# Reshaping a nanobody against an rRNA methyltransferase

Our target is an rRNA methyltransferase from Bacillales: MWKLIDGKLIQTTDTSRVKFRTNVSKSIIDQLNTLAIQYDTHPNYLLESGLQAVLKQGVIQFDKKSRPKDRIQYKTTYDKELLLEIKDFAKAHKLSANDVLEYSVHFIDFNSVKKRSYKYRIEKL

Our starting nanobody, numbered sequentially along its chain, is: EVQLVESGGGLVQPGGSLRLSCAASGFTFSLSGMSWVRQAPGKGLEWIGRISFLSGTIYNPSLKSLVTISRDNSKNTLYLQMNSLRAEDTATYYCATDKGGSVEVEAFEYWGQGTTVTVSS

Folding the sequences together gives this model.
């Protein structure tokens, strides 16, 4: 993250984010990567958008028979407080974090997702 | 401009089946969550179900066994299949878009004008 302070561009570290490992459908991961490029964003921002929507709803219609067979390891960063809420939400519904993550992709709001930051220059088109 | 146009309504006998369509334009249909909602005469809005941009569905639990929602992104069209229709299924049926997965009808952004289904013995 870059901020302009006293006329100098200073790089800062976002300590509110943590790495977390999950096992998520490869098909879903591939679709997130494609969409992240298309929307000039990062896959974890798309995921967080969907997770926030699910927490706001407070309910989940999960079907254990619909669990994917193509889960692979997926490690990325999340907002620390959001991740804690998701773990609690999953526990309360007797589901795994993987289940909640995959369910939440269905609720991504593409109009409100953060854009990728371009740190090296400012260009006008 | 966003447009949603429902079709396929009409008169059907009890026990019959009907498929409704919703033609969408003016937005990126393939990336949008879509819902069906109905309103029986003299009653409030009842959410039927939602289909995500990945074709995942969730349903109102009281209607889950009676309805199936599908989509065809190549035709920008949303479908509602209804089976074993009863008199209480008489209503105006609407399609709608949402912002980020809301299932609360008050939060839906764009609505069609509706198509009327009458189930009469």
């Amino acid at each position: 993250m870059w901020k302009l302070i006293d006329g100098k561009l200073i790089q800062t570290t976002d300590t509110s984010r943590v790495k977390f490992r999950t096992n998520v459908s490869k098909s879903i991961i591939d679709q997130l990567n494609t969409l992240a490029i298309q929307y000039d964003t990062h896959p974890n921002y798309l995921l967080e958008s969907g997770l926030q929507a699910v927490l706001k709803q407070g309910v989940i219609q999960f079907d254990k028979k619909s669990r994917p067979k193509d889960r692979i390891q997926y490690k990325t960063t999340y907002d620390k407080e959001l991740l804690l809420e998701i773990k609690d939400f999953a526990k309360a519904h007797k589901l795994s974090a993987n289940d909640v993550l995959e369910y939440s992709v269905h609720f991504i709001d593409f109009n409100s997702v953060k854009k990728r930051s371009y740190k090296y220059r400012i260009e006008k088109l | 401009e966003v447009q949603l146009v429902e079709s396929g309504g009409g008169l059907v006998q009890p026990g019959g089946s009907l498929r409704l369509s919703c033609a969408a334009s003016g937005f990126t249909f393939s990336l949008s969550g879509m819902s069906w909602v109905r309103q029986a005469p003299g009653k409030g809005l009842e959410w039927i179900g939602r289909i995500s941009f990945l074709s995942g569905t969730i349903y109102n639990p009281s209607l889950k066994s009676l309805v199936t929602i599908s989509r065809d992104n190549s035709k920008n069209t949303l479908y509602l299949q209804m089976n074993s229709l009863r008199a209480e299924d008489t209503a105006t049926y609407y399609c709608a878009t949402d912002k980020g997965g809301s299932v609360e009808v008050e939060a839906f952004e764009y609505w069609g004008q509706g198509t009327t289904v009458t189930v009469s013995s």

Nothing here is measured: every structure and every effect on binding is a model's prediction.

## CDR2 and the target helix around H106

We begin with the starting design as our template and make the replacements F53Y+G100I+S102R. Should they be adopted, the model predicts, the target will be held more weakly. In CDR2, the binder's F53 rests against the target's L35, V105 and F110, a nonpolar patch where a hydroxyl may be unwelcome. The other replacements enlarge small CDR3 residues that only graze the target. The variant has no reliable pose, so we can't tell which matters.

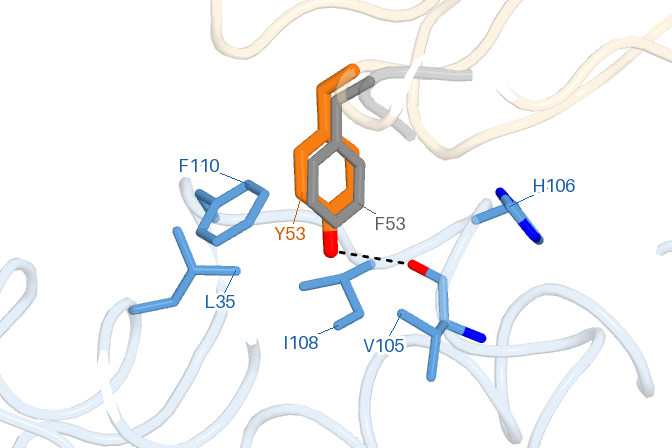
F53Y beside target L35, V105 and F110, with the old side chain gray, the new one orange and the target's residues blue. Each close-up shows one of several predicted models, with close polar atoms joined by dashes; some don't hold up in repeat predictions, and the text doesn't count them.

After R50V+L54Y, our next step, the predicted affinity is lower. The template's R50 hydrogen-bonds to the backbone of target H106 and leans on F107, while the binder's L54 meets target V105 and H106. The new contacts are uncertain, but a valine side chain has neither arginine's reach nor its hydrogen-bond donors.

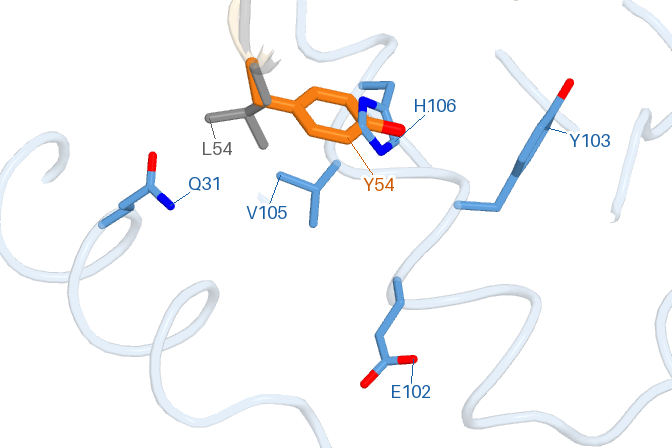
L54Y, laid onto the template's pose, near target Q31, Y103, V105 and H106.

Now take I58V+Y59P. Computationally, this binder compares unfavorably with the template. The binder's I58 lies against target Q61 and F107, and its Y59 makes a backbone hydrogen bond to Q61. Valine is shorter, and proline restricts the backbone and lacks an amide hydrogen. Either could loosen this stretch, though the model settles on no clear arrangement.

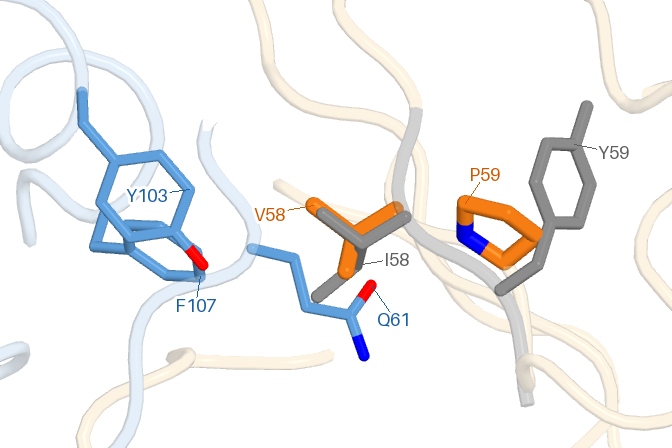
I58V+Y59P with target Q61, Y103 and F107.

In terms of predicted binding, R50I+S52N+S102V makes the binder inferior to the template. The binder's R50 and S52 both hydrogen-bond to target H106, while its S102 just brushes Q57. We have no dependable new pose, but isoleucine cannot offer a side-chain hydrogen bond, and asparagine may reach too far to copy serine's.

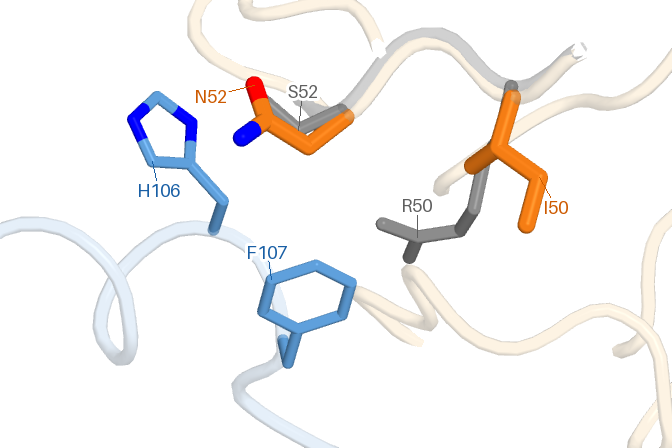
R50I+S52N, overlaid on the template's pose, beside target H106 and F107.

## CDR3, CDR1 and their CDR2 neighbors

When G100N+G101K is applied, contact with the target is expected to weaken. In the template's CDR3, G100 skims target A53, F107, I108 and D109, and G101 bonds through its backbone to target Q57. The variant's placement is unclear. Glycine allows close approaches and unusual backbone angles, so perhaps this loop has little use for side chains here.

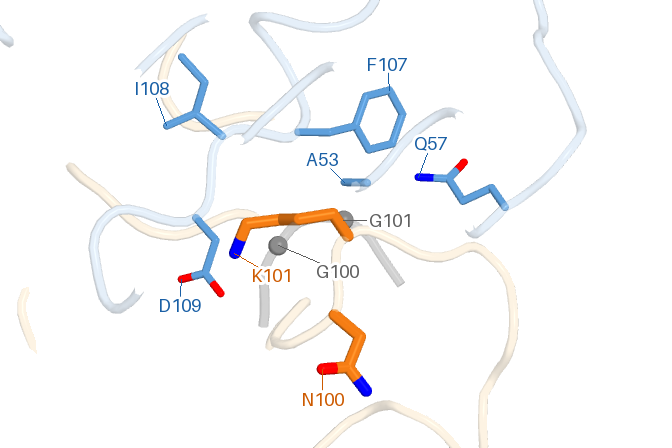
G100N+G101K among target A53, Q57, F107, I108 and D109.

Following L31F+I58N, the modelled complex is less stable. L31, in the binder's CDR1, sits against target Y39, and a rigid ring may fit there less well. Alternatively, a polar asparagine at binder position 58 may be a poor partner for target F107. Without a trustworthy pose, both readings stay open.

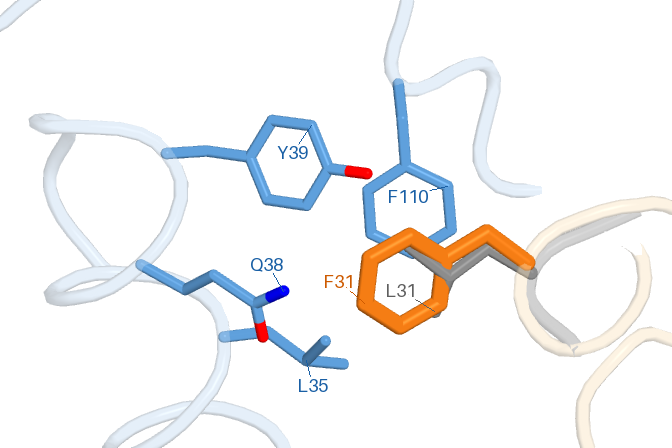
L31F, set on the template's pose, near target L35, Q38, Y39 and F110.

Should we adopt L31Y+G56S, the predicted hold on the target will be weaker. Again an aromatic ring replaces the leucine beside target Y39, and this time the binder's G56, which hardly reaches target H106, gains a small polar side chain. The model cannot place the variant securely. The ring is a recurring suspect, but it is never tried alone.

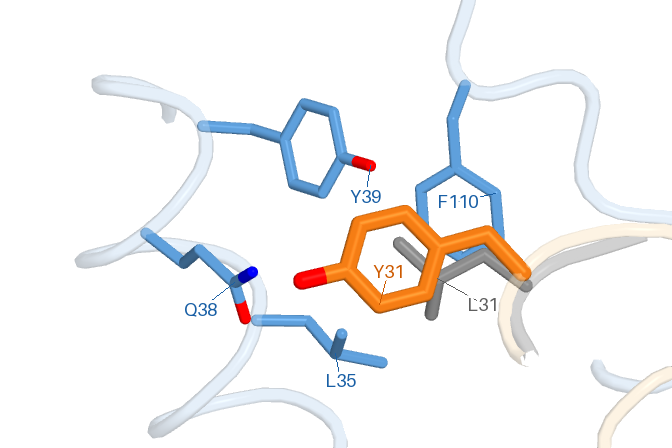
L31Y, laid onto the template's pose, near target L35, Q38, Y39 and F110.

After R50M+K99N, the computed affinity is lower. Methionine keeps much of arginine's length but cannot donate its hydrogen bond to the backbone of target H106. The binder's K99 has only a glancing contact with target D109, so losing arginine seems the likelier cause, although the new contacts are unresolved.

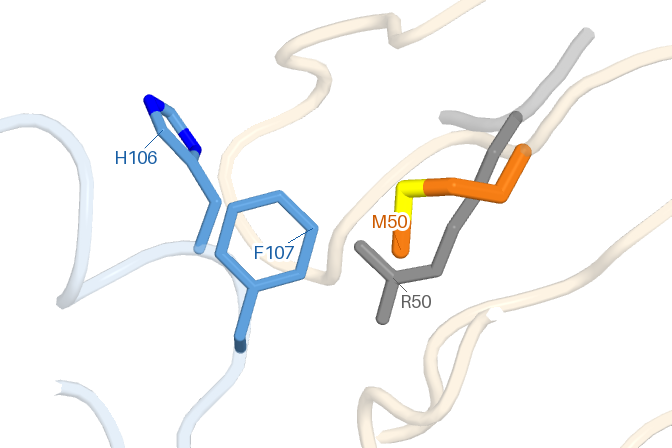
R50M beside target H106 and F107.

Next comes S52N+G101T. Computationally, it binds less favorably than the template. Both positions supply hydrogen bonds, the binder's S52 to target H106 and its G101 to target Q57. A longer side chain at the former or a branched one at the latter might disturb that geometry, but no convincing pose emerges.

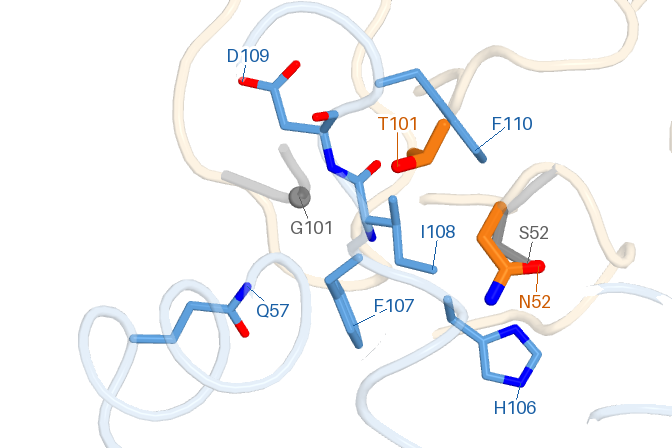
S52N+G101T, overlaid on the template's pose, with target Q57, H106 and F107.

For predicted binding, G56L+S102T makes the binder superior to the template. Where glycine scarcely met target H106, L56 now lies against both Y103 and H106. The binder's T102 only brushes target Q57, as serine did. Elsewhere, the binder's L54 trades target V105 for Q31, and its K99 gains a backbone-to-backbone hydrogen bond with target F110 and contact with N111. Leucine covering aromatic rings is a plausible explanation, though the replacements are not separated. We carry both forward as the new template.

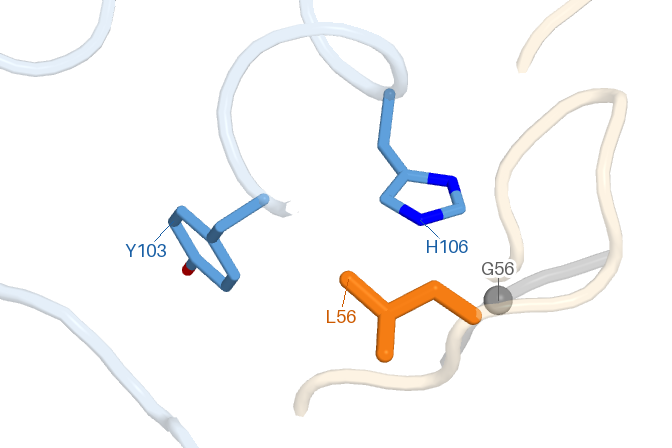
G56L beside target Y103 and H106.

## The CDR3 glycines and target F107

When we apply G100Y+T102Y to this template, the modelled association weakens sharply. The binder's G100 lightly touches target F107, I108 and D109, and its T102 does the same at Q57. Light contact need not mean spare room: the tyrosines may crowd the interface or refold the loop. Where they would sit remains uncertain.

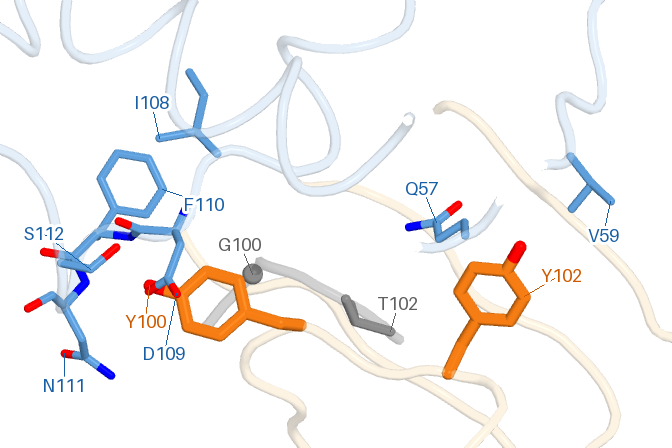
G100Y+T102Y, set on the template's pose, near target Q57, I108, D109 and F110.

Following G100A+G101I, the predicted complex is far less stable. In the current template, the backbone of G101 hydrogen-bonds to the backbone of target F107. Such a close approach may depend on glycine, and branched isoleucine is much more restrictive. The variant finds no reliable placement, and even alanine's methyl could share the blame.

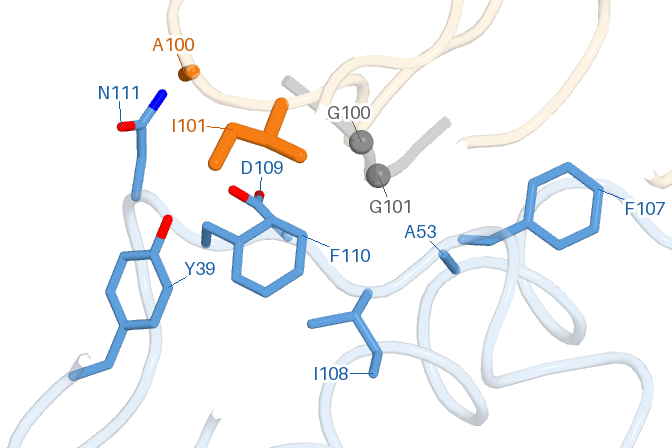
G100A+G101I, laid onto the template's pose, near target A53, F107, I108 and D109.

## The target's nonpolar patch and the Q57 edge

Should F53Y+L56I+Y59W be adopted, the target is expected to be held much more weakly. A hydroxyl again joins the ring facing target L35, V105 and F110. Isoleucine reshapes the side chain lying on target Y103 and H106, and tryptophan enlarges a residue whose backbone bonds to target Q61. With the pose in doubt, the contacts single out none of them.

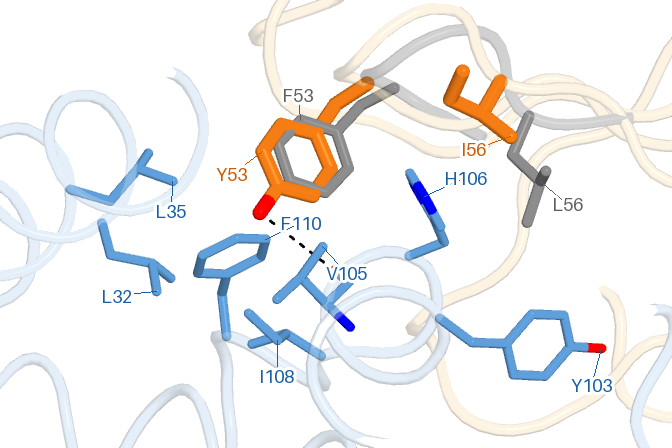
F53Y+L56I among target L35, Y103, V105, H106 and F110.

After L31I+L56T+G101M, the computed affinity is far lower. The binder's L31 only skims the target in this template, whereas its L56 covers target Y103 and H106 and its G101 bonds to target F107. Shrinking that leucine or enlarging the glycine could be costly, but we have no firm structure to check against.

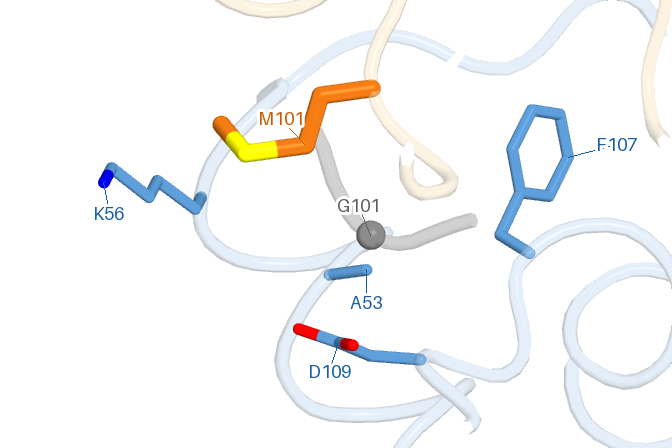
G101M, overlaid on the template's pose, near target A53, K56, F107 and D109.

Now consider F53N+L56Q. Computationally, this binder compares very unfavorably with the template. Polar amides replace the side chains facing target L35, V105 and F110, and target Y103 and H106. Their new positions are unclear, but burying amides without hydrogen-bond partners would cost them their contacts with water for little return.

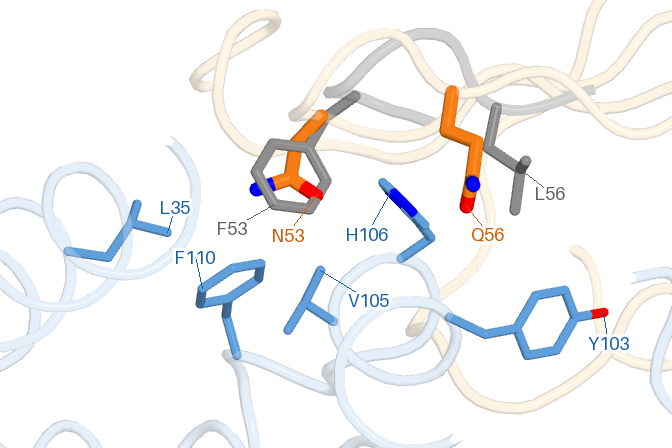
F53N+L56Q with target L35, Y103, V105, H106 and F110.

In terms of modelled binding, G100Y+T102F+V103Y leaves the binder far inferior to the template. All three original CDR3 residues touch the target lightly, the binder's V103 at target Q57 and F107. No credible pose appears, and as with the earlier tyrosines, this loop may be unable to accommodate so much aromatic bulk.

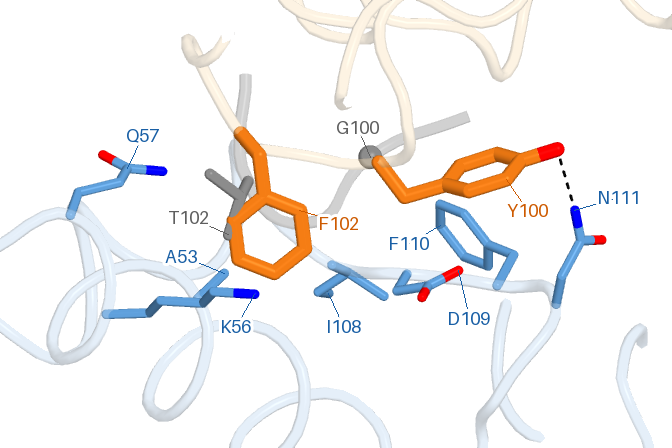
G100Y+T102F near target A53, K56, Q57, I108 and D109.

When F53L+E104R+A107E is applied, contact with the target is predicted to strengthen greatly. The binder's E104 had no steady partner, but R104 hydrogen-bonds to the backbone of target Q57, a role that suits arginine's long reach and donor groups. The binder's L53 merely grazes target L35, I108, D109 and F110, and its E107, like the alanine before it, makes no lasting contact.

The pose also shifts. The binder's L31 now meets target F110, and its L54 meets target I28 and L32. In exchange, binder S52 loses its hydrogen bond to target H106, L56 leaves target Y103, and K99 loses its backbone bond with target F110. The smaller leucine may permit a seating that arginine secures, but no variant isolates either. All three replacements go into the template.

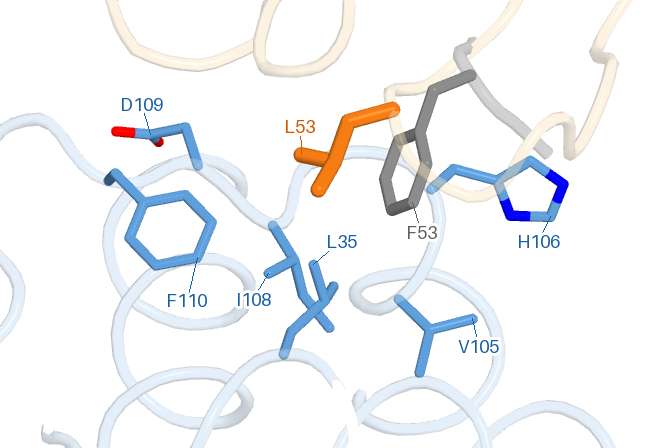
F53L among target L35, V105, H106, I108, D109 and F110.

## The whole interface

The best design carries F53L+G56L+S102T+E104R+A107E. It is predicted to bind far better than the start, and the model is confident of its interface.

Its sequence is: EVQLVESGGGLVQPGGSLRLSCAASGFTFSLSGMSWVRQAPGKGLEWIGRISLLSLTIYNPSLKSLVTISRDNSKNTLYLQMNSLRAEDTATYYCATDKGGTVRVEEFEYWGQGTTVTVSS

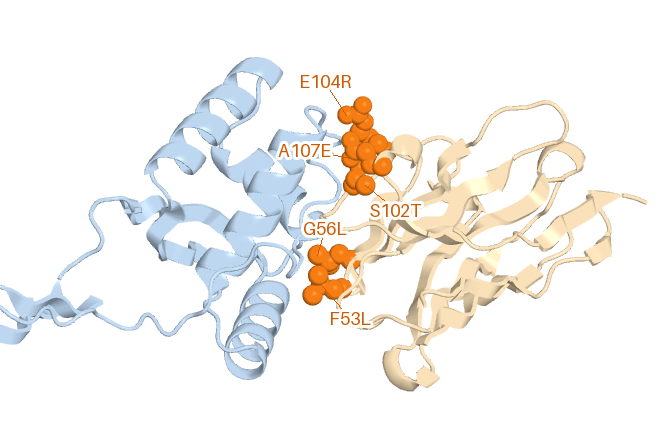
The final complex, with the target pale blue, the binder pale orange and the side chains that differ from the start as orange spheres.

So what does this target want? The predictions favor a CDR2 gathered around target H106 and F107. That means arginine at binder position 50 to bond to the target's backbone, a small serine at 52, isoleucine at 58, and backbone hydrogen bonds from T57 and Y59 to target H106 and Q61. They also favor leucines on the nonpolar surfaces: binder L54 against target I28, Q31 and L32, binder L56 against target I28, V105 and H106, and CDR1's L31 against target Y39 and F110. Binder position 53 is nonpolar in every template, but need not be aromatic.

In CDR3, they favor glycines at 100 and 101, K99 beside target N111, and T102, V103 and R104 around target Q57, with compact side chains at the first two and a long hydrogen-bond donor at the last.

They disfavor designs that remove the binder's R50, replace those glycines, put aromatic rings at 31 or 102, or bring polar groups to 53 or 56. Since every step changes several residues together, these preferences are inferences from combinations.